Scientist: How does a small protein cover a surface where greasy and aromatic side chains lie among charged ones? That is the problem at this site on a ribbon-helix-helix domain-containing protein from Azospirillum thermophilum.

The target sequence is: MEAALEFRNVRVNGRRTSMRLETQIWDALEDIARREGTDLNGLLTHLDMRRGKSSLASAARLYTLAYYRAAAEQSFPTDFERPAPIFRPQGAGHPHPHPHVHAA

The starting minibinder, 90 residues long, is: MSFKISIKELLEYLKKNGMNDPKYKKYAEEMIKKLGGKEEVSARDVFKALDELEEEVRKSGKSSDEGELAILSLLVPVYFYVKMKEKEAQ

Predicted starting complex, target first:
Amino acid sequence: MEAALEFRNVRVNGRRTSMRLETQIWDALEDIARREGTDLNGLLTHLDMRRGKSSLASAARLYTLAYYRAAAEQSFPTDFERPAPIFRPQGAGHPHPHPHVHAA
Amino acid sequence: MSFKISIKELLEYLKKNGMNDPKYKKYAEEMIKKLGGKEEVSARDVFKALDELEEEVRKSGKSSDEGELAILSLLVPVYFYVKMKEKEAQ
Repeated sequence: MEAALEFRNVRVNGRRTSMRLETQIWDALEDIARREGTDLNGLLTHLDMRRGKSSLASAARLYTLAYYRAAAEQSFPTDFERPAPIFRPQGAGHPHPHPHVHAA
Repeated sequence: MSFKISIKELLEYLKKNGMNDPKYKKYAEEMIKKLGGKEEVSARDVFKALDELEEEVRKSGKSSDEGELAILSLLVPVYFYVKMKEKEAQ
């Protein structure tokens, strides 16, 4: 299976808009939303409010990377240093497990 | 850490979960190469290999967006696989 761009209509801050993201990113955003106790539209609204100059799609990709990088470091620490991410994920420093309803 | 990651099984999982795009497939191969042909490794070793790969991509002068997308396309499925193996070992 190849990484494909998937088109979705979403509602961001009460407005309908469309986004194209890799299928893997859509899956990850849904997982993050569940872990954070929100839904996809709520998560995207949060990112839209914080994105500054970046497009919403770019912000979503960067947030997703930062989220899972932080989750991996929390669970499986390494000694690798890197610059602080632009978005700091809310739950990744203390991952309260939602029961893991994400696809695997 | 009490559990190990089979490199063969990880590679099979990555192939099944969409790592066939030629643009990103090379990064999966580079990650496996950094693991040195070992049969099994720790979760820490896997994520250290990803960290090192990301640093190399950044140093190569590729656009930051392309490099970040490539690493993200690998990090997410790897993270889910490792968490699954961790849970199975509990």

Colleague: Every structure and outcome here is a computed prediction, with no binding measurement behind it. At the start, binder helix 4 lies along the target's Leu65, Tyr68 and Ala72, while helix 3 meets the target loop carrying Phe76. Each mutant is compared with the parent sequence, meaning the best design up to that point.

Scientist: What does Lys16Glu do in binder helix 1?

Colleague: Lys16 has no lasting contact with the target. The mutant ranks about level with the parent sequence, so lysine stays. Glutamate finds no partner either, and the charge reversal is probably too remote to matter.

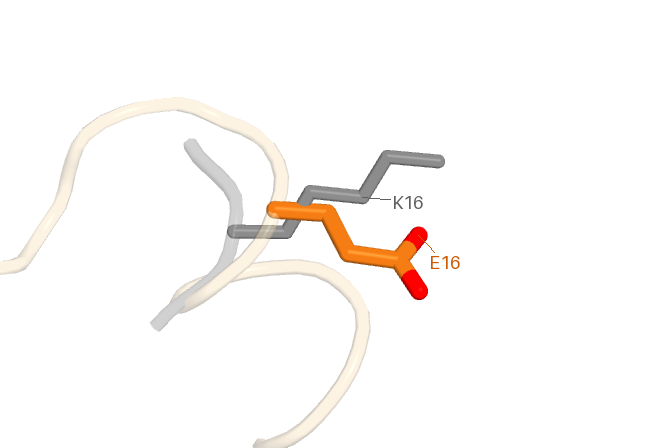
Lys16Glu, with the old side chain gray and the new one orange; target residues, blue in the close-ups, are too distant to appear here. Only one of the repeated predictions is pictured each time, with dashes for its possible hydrogen bonds; the text goes by what most predictions agree on, which may be fewer bonds.

Scientist: And Tyr79Leu/Lys83Met, in helix 4?

Colleague: Tyr79 rests against the target's Tyr68, Ala71 and Ala72, and Lys83 against its Phe76. This mutant ranks far lower and is dropped. It cannot be placed reliably on the target, so its contacts are unknown. Leucine may fail to cover the patch under the tyrosine ring, but either replacement could be responsible.

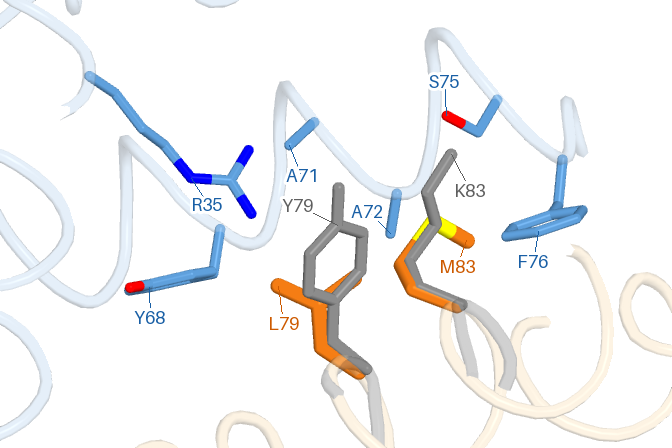
Tyr79Leu/Lys83Met overlaid on the parent's pose, with target residues including Tyr68, Ala71, Ala72 and Phe76.

Scientist: What about Glu68Thr, earlier in that helix?

Colleague: Glu68 only grazes the target's Leu62. With threonine the design ranks higher and becomes the parent sequence. Thr68 settles against target Arg61 and Leu65. Nearby, binder Asp65 gains a hydrogen bond to target Ser58 and a salt bridge to Arg61, and binder Ile71 reaches target Leu65, although binder Arg44 loses its hydrogen bond to the backbone of target Pro77. A compact, branched side chain probably suits this leucine-rich patch better than a carboxylate, which is costly to take out of water.

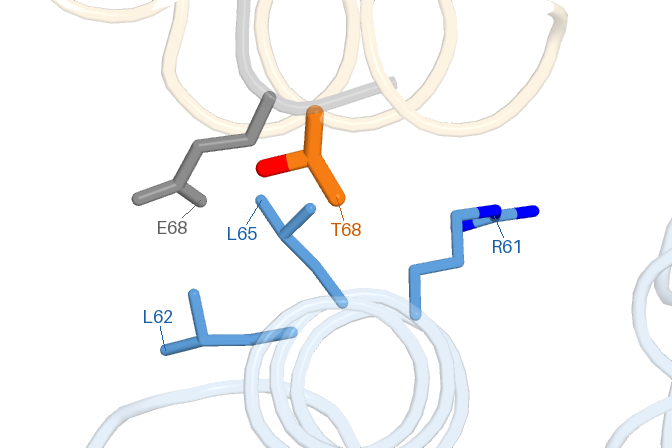
Glu68Thr beside target Arg61, Leu62 and Leu65.

Scientist: How does Glu54Arg fare in helix 3?

Colleague: Glu54 forms salt bridges with the target's Arg69 and Arg82. The reversal ranks far lower and is not kept. No dependable arrangement of the complex emerges, plausibly because the new positive charge would face those arginines.

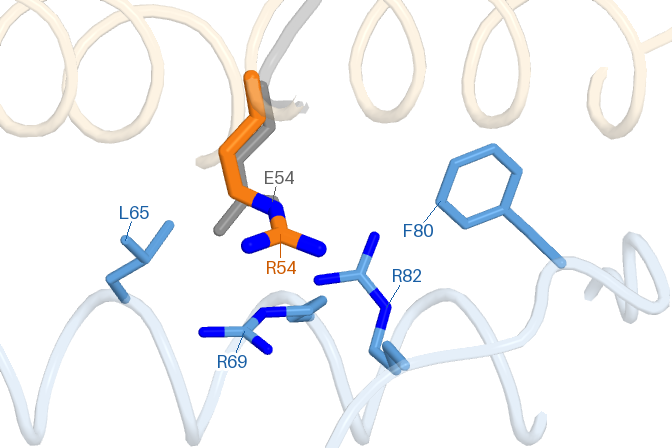
Glu54Arg overlaid on the parent's pose, near target Leu65, Arg69, Phe80 and Arg82.

Scientist: What happens with Phe47Ser, also in helix 3?

Colleague: The binder's Phe47 lies against target Ala72 and Phe76. Serine ranks far lower, so phenylalanine remains. The mutant's position on the target is uncertain. A small polar side chain would presumably leave a gap where the ring covers nonpolar surface.

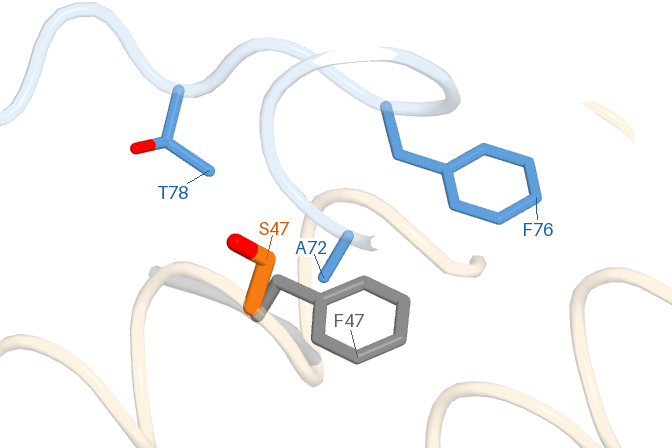
Phe47Ser superimposed on the parent's pose, with target Ala72, Phe76 and Thr78.

Scientist: And Leu72Arg, in helix 4?

Colleague: Leu72 touches the target's Arg61, Thr64 and Leu65. This one ranks far lower and is set aside. There is no trustworthy complex to inspect, but a long, charged side chain probably fits poorly against target Leu65, especially with the positive Arg61 alongside.

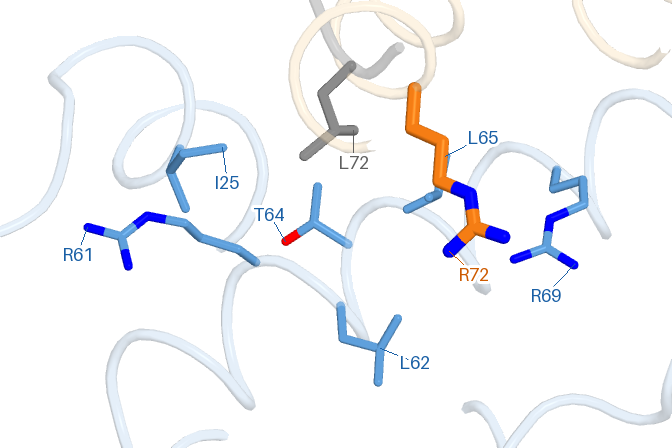
Leu72Arg overlaid on the parent's pose, among target residues including Ile25, Arg61, Thr64 and Leu65.

Scientist: What does Phe80Lys do, further along the binder's helix 4?

Colleague: That phenylalanine leans on the target's Tyr68. The mutant ranks higher, and the replacement is carried forward. Lys80 forms a salt bridge with target Asp31. At this spot, pairing with the acid appears to be worth more than contact between rings.

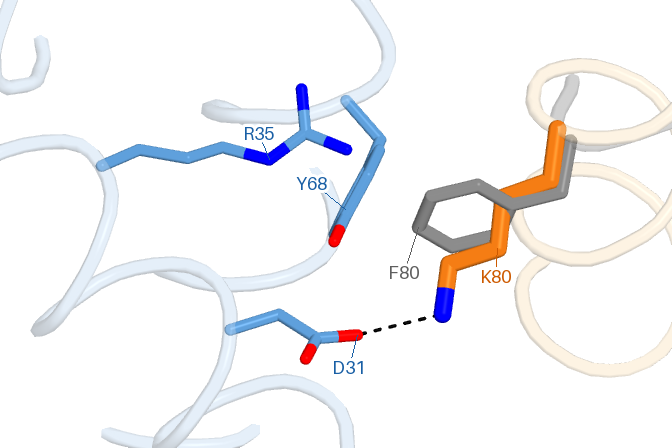
Phe80Lys with target Asp31, Arg35 and Tyr68.

Scientist: How about Arg44Pro, in helix 3?

Colleague: Arg44 contacts target Thr78 and pairs with the charge of target Asp79. The ranking is essentially unchanged, and the parent sequence stands. Proline only brushes the target's Phe76, Pro77 and Thr78. Binder Asp51 loses its hydrogen bond to target Thr78, while binder Glu54 rests more closely on target Arg69. The lost salt bridge seems dispensable, and proline is often tolerated near the start of a helix.

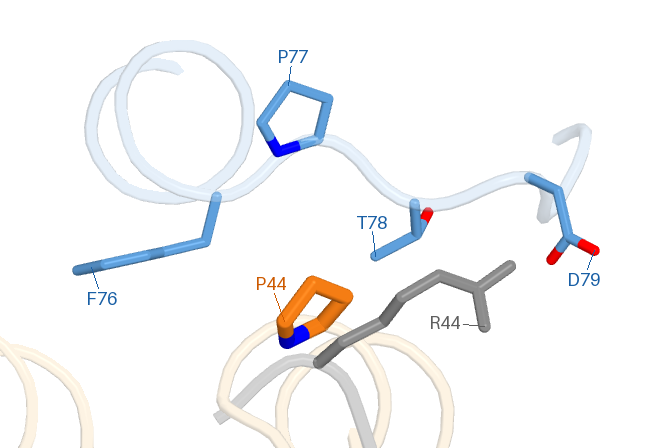
Arg44Pro beside target Phe76, Pro77, Thr78 and Asp79.

Scientist: What comes of Leu69Ala/Ser73Ile in helix 4?

Colleague: Leu69 touches the target's Glu22, Ile25 and Arg61, while Ser73 just reaches its Gln24. Together the replacements rank higher, and both enter the parent sequence. Ala69 retains contact with target Glu22, and Ile73 lies against Glu22 and Gln24. Binder Asp65 draws against target Ser58 and binder Leu72 against target Ile25, though binder Ile71 leaves target Leu65. Moving bulk one turn along the helix may improve the fit, but neither replacement can be credited alone.

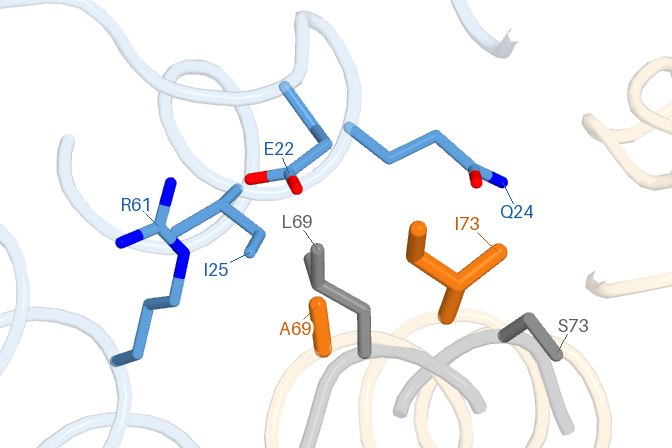
Leu69Ala/Ser73Ile with target Glu22, Gln24, Ile25 and Arg61.

Scientist: And Asp65Glu, in the same helix?

Colleague: Asp65 sits against target Ser58, hydrogen bonds to it, and forms a salt bridge with target Arg61. Glutamate ranks lower, so aspartate stays. The longer acid keeps those same interactions. Elsewhere, binder Thr68 loses target Leu65, while binder Tyr24 gains a hydrogen bond to target Glu22 and binder Leu72 meets target Arg61. These contacts do not clearly explain the drop.

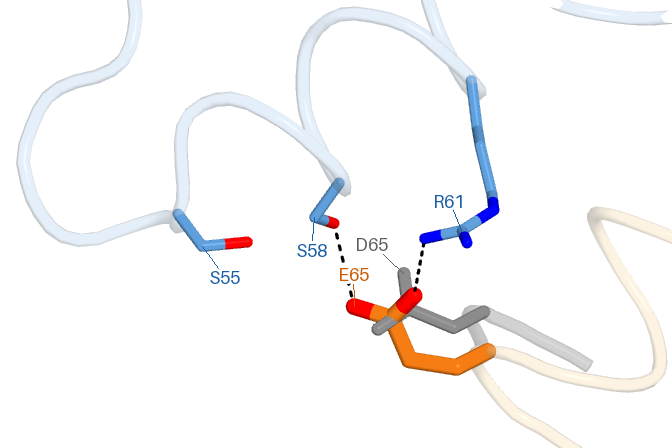
Asp65Glu near target Ser55, Ser58 and Arg61.

Scientist: What does Phe47Tyr do?

Colleague: In the parent sequence, Phe47 still rests on target Ala72 and Phe76. Adding the hydroxyl gives a mutant that ranks far lower and is discarded. Tyrosine keeps those neighbours, but binder Asp51 loses its hydrogen bond to target Thr78, and binder Glu54 its salt bridge to target Arg82. Binder Lys83 trades contact with target Phe76 for a hydrogen bond to Ser75. The hydroxyl may be hard to accommodate without disturbing the fit along the target loop.

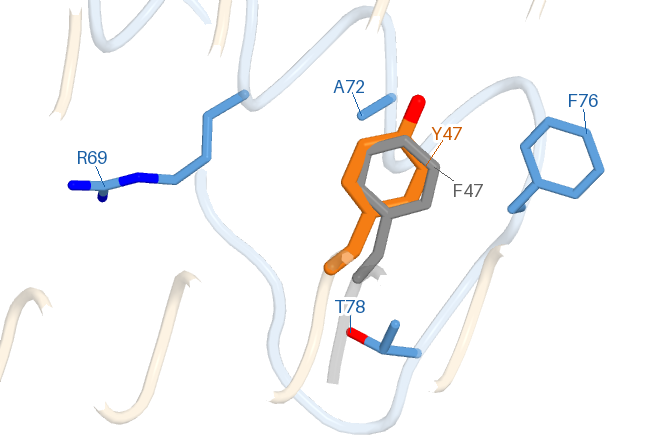
Phe47Tyr with target Arg69, Ala72, Phe76 and Thr78.

Scientist: And Phe47Thr/Glu86Arg, spanning helices 3 and 4?

Colleague: Both original residues touch target Phe76, and Phe47 also covers target Ala72. The pair ranks far lower, leaving the parent sequence unchanged. The prediction gives no reliable placement. Losing the ring is a plausible cause, given the serine result, but Arg86 may contribute.

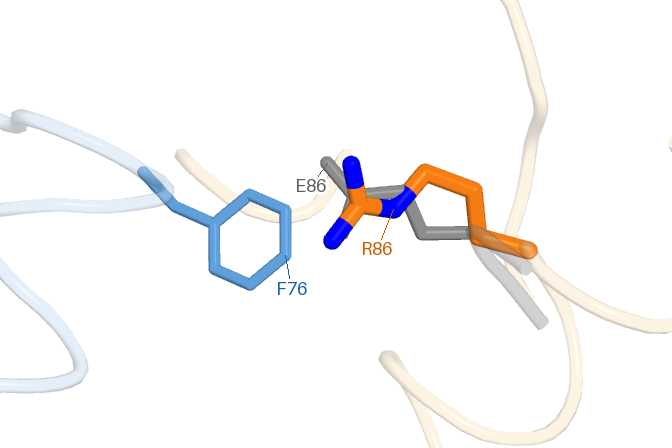
Glu86Arg from this mutant, overlaid on the parent's pose beside target Phe76.

Scientist: What about Leu72Ala?

Colleague: Binder Leu72 now contacts target Ile25, Thr64 and Leu65. Alanine ranks higher and joins the parent sequence. It touches only target Leu65, but binder Ile71 regains that leucine and binder Ile73 reaches target Ile25. A small side chain may let the neighbours settle closer, which would also fit the poor showing of arginine here.

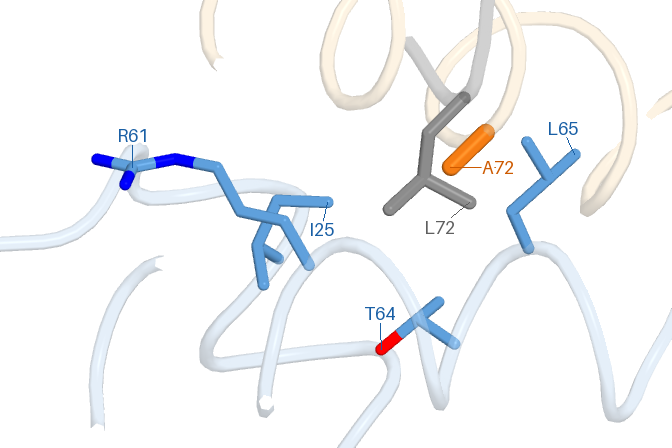
Leu72Ala among target Ile25, Arg61, Thr64 and Leu65.

Scientist: How does Thr68Gln/Lys80Tyr compare?

Colleague: Thr68 lies against target Arg61, Leu62 and Leu65. Lys80 pairs with target Asp31, though close to the target's positive Arg35. The mutant ranks lower, and neither replacement is kept. Gln68 retains only target Leu62, while Tyr80 touches and hydrogen bonds to target Tyr68. Binder Asp21 and Tyr24 pick up target Ala3, but binder Glu54 loses its salt bridge to target Arg69. Poorer packing at binder position 68, the missing charge pair at 80, or both could be responsible.

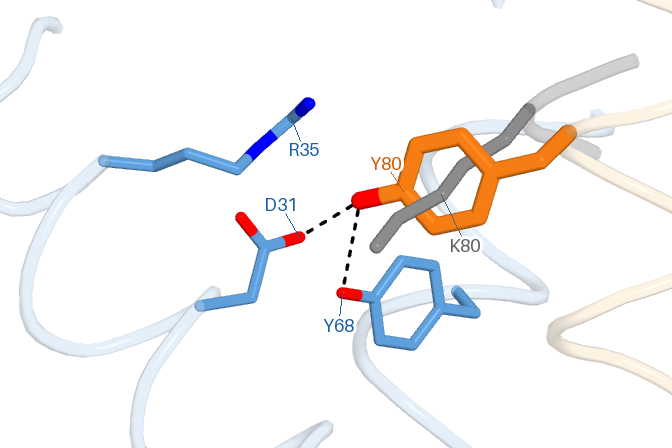
Lys80Tyr from this mutant, with target Asp31, Arg35 and Tyr68.

Scientist: And Thr68Ile by itself?

Colleague: Threonine starts from those same contacts with target Arg61, Leu62 and Leu65. Isoleucine ranks about the same, so threonine is retained. Ile68 touches target Arg61 and Leu62, and helix 3 adds some contacts, including binder Glu54 with target Leu65. Threonine and isoleucine both branch close to the backbone, suggesting that shape matters more here than the hydroxyl.

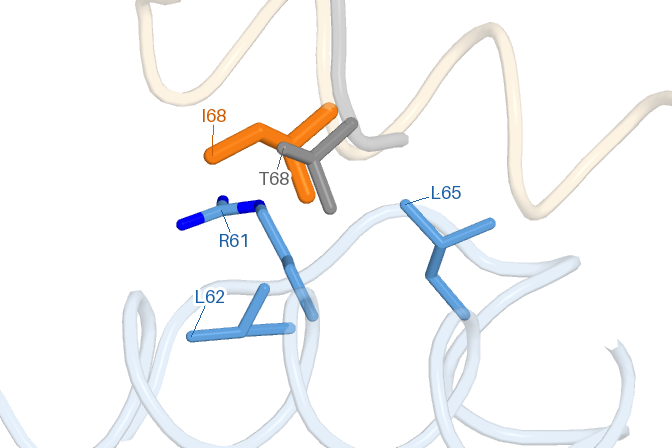
Thr68Ile beside target Arg61, Leu62 and Leu65.

Scientist: What happens with Glu54Leu?

Colleague: Glu54 has a salt bridge with target Arg69. The mutant ranks alongside the parent sequence and is not adopted. Leucine rests on target Leu65 instead. Binder Arg44 and Lys48 gain contacts with target Thr78, while binder Asp51 loses its salt bridge to target Arg82. Nonpolar contact may offset the lost charge pairing. That suggests the trouble with arginine here comes from adding a positive charge more than from removing the acid.

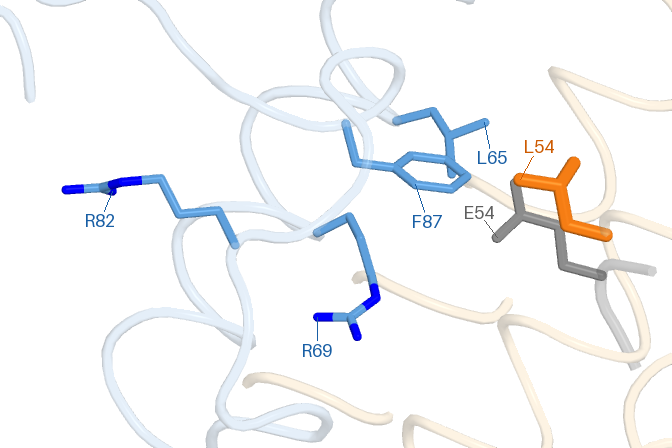
Glu54Leu with target Leu65, Arg69, Arg82 and Phe87.

Scientist: Which design comes out best overall?

Colleague: The one carrying Glu68Thr/Leu69Ala/Leu72Ala/Ser73Ile/Phe80Lys, all in helix 4. It ranks far higher than the starting design, and its interface is predicted with confidence.

Its sequence is: MSFKISIKELLEYLKKNGMNDPKYKKYAEEMIKKLGGKEEVSARDVFKALDELEEEVRKSGKSSDEGTAAIAILLVPVYKYVKMKEKEAQ

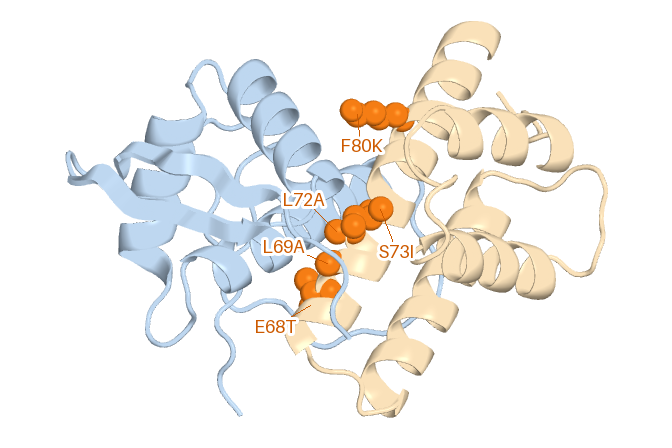
The whole final complex, with the target pale blue, the binder pale orange and the side chains that differ from the start as orange spheres.

Scientist: So what does this target want from a binder?

Colleague: The predictions favor phenylalanine at binder position 47, against target Ala72 and Phe76. They also favor keeping binder Tyr79 and Lys83 nearby, though the evidence covers those only as a pair. Along helix 4 they prefer a compact, branched residue at 68, alanine at 72, and alanine at 69 combined with isoleucine at 73. Complementary charges flank that stretch, with binder Asp65 meeting target Ser58 and Arg61, and binder Lys80 meeting target Asp31. Binder position 54 accepts either glutamate or leucine.

The replacements to avoid, on these predictions, are arginine at binder position 54 or 72, near the target's own arginines, a longer acid at 65, and a small polar side chain or even an added hydroxyl at 47.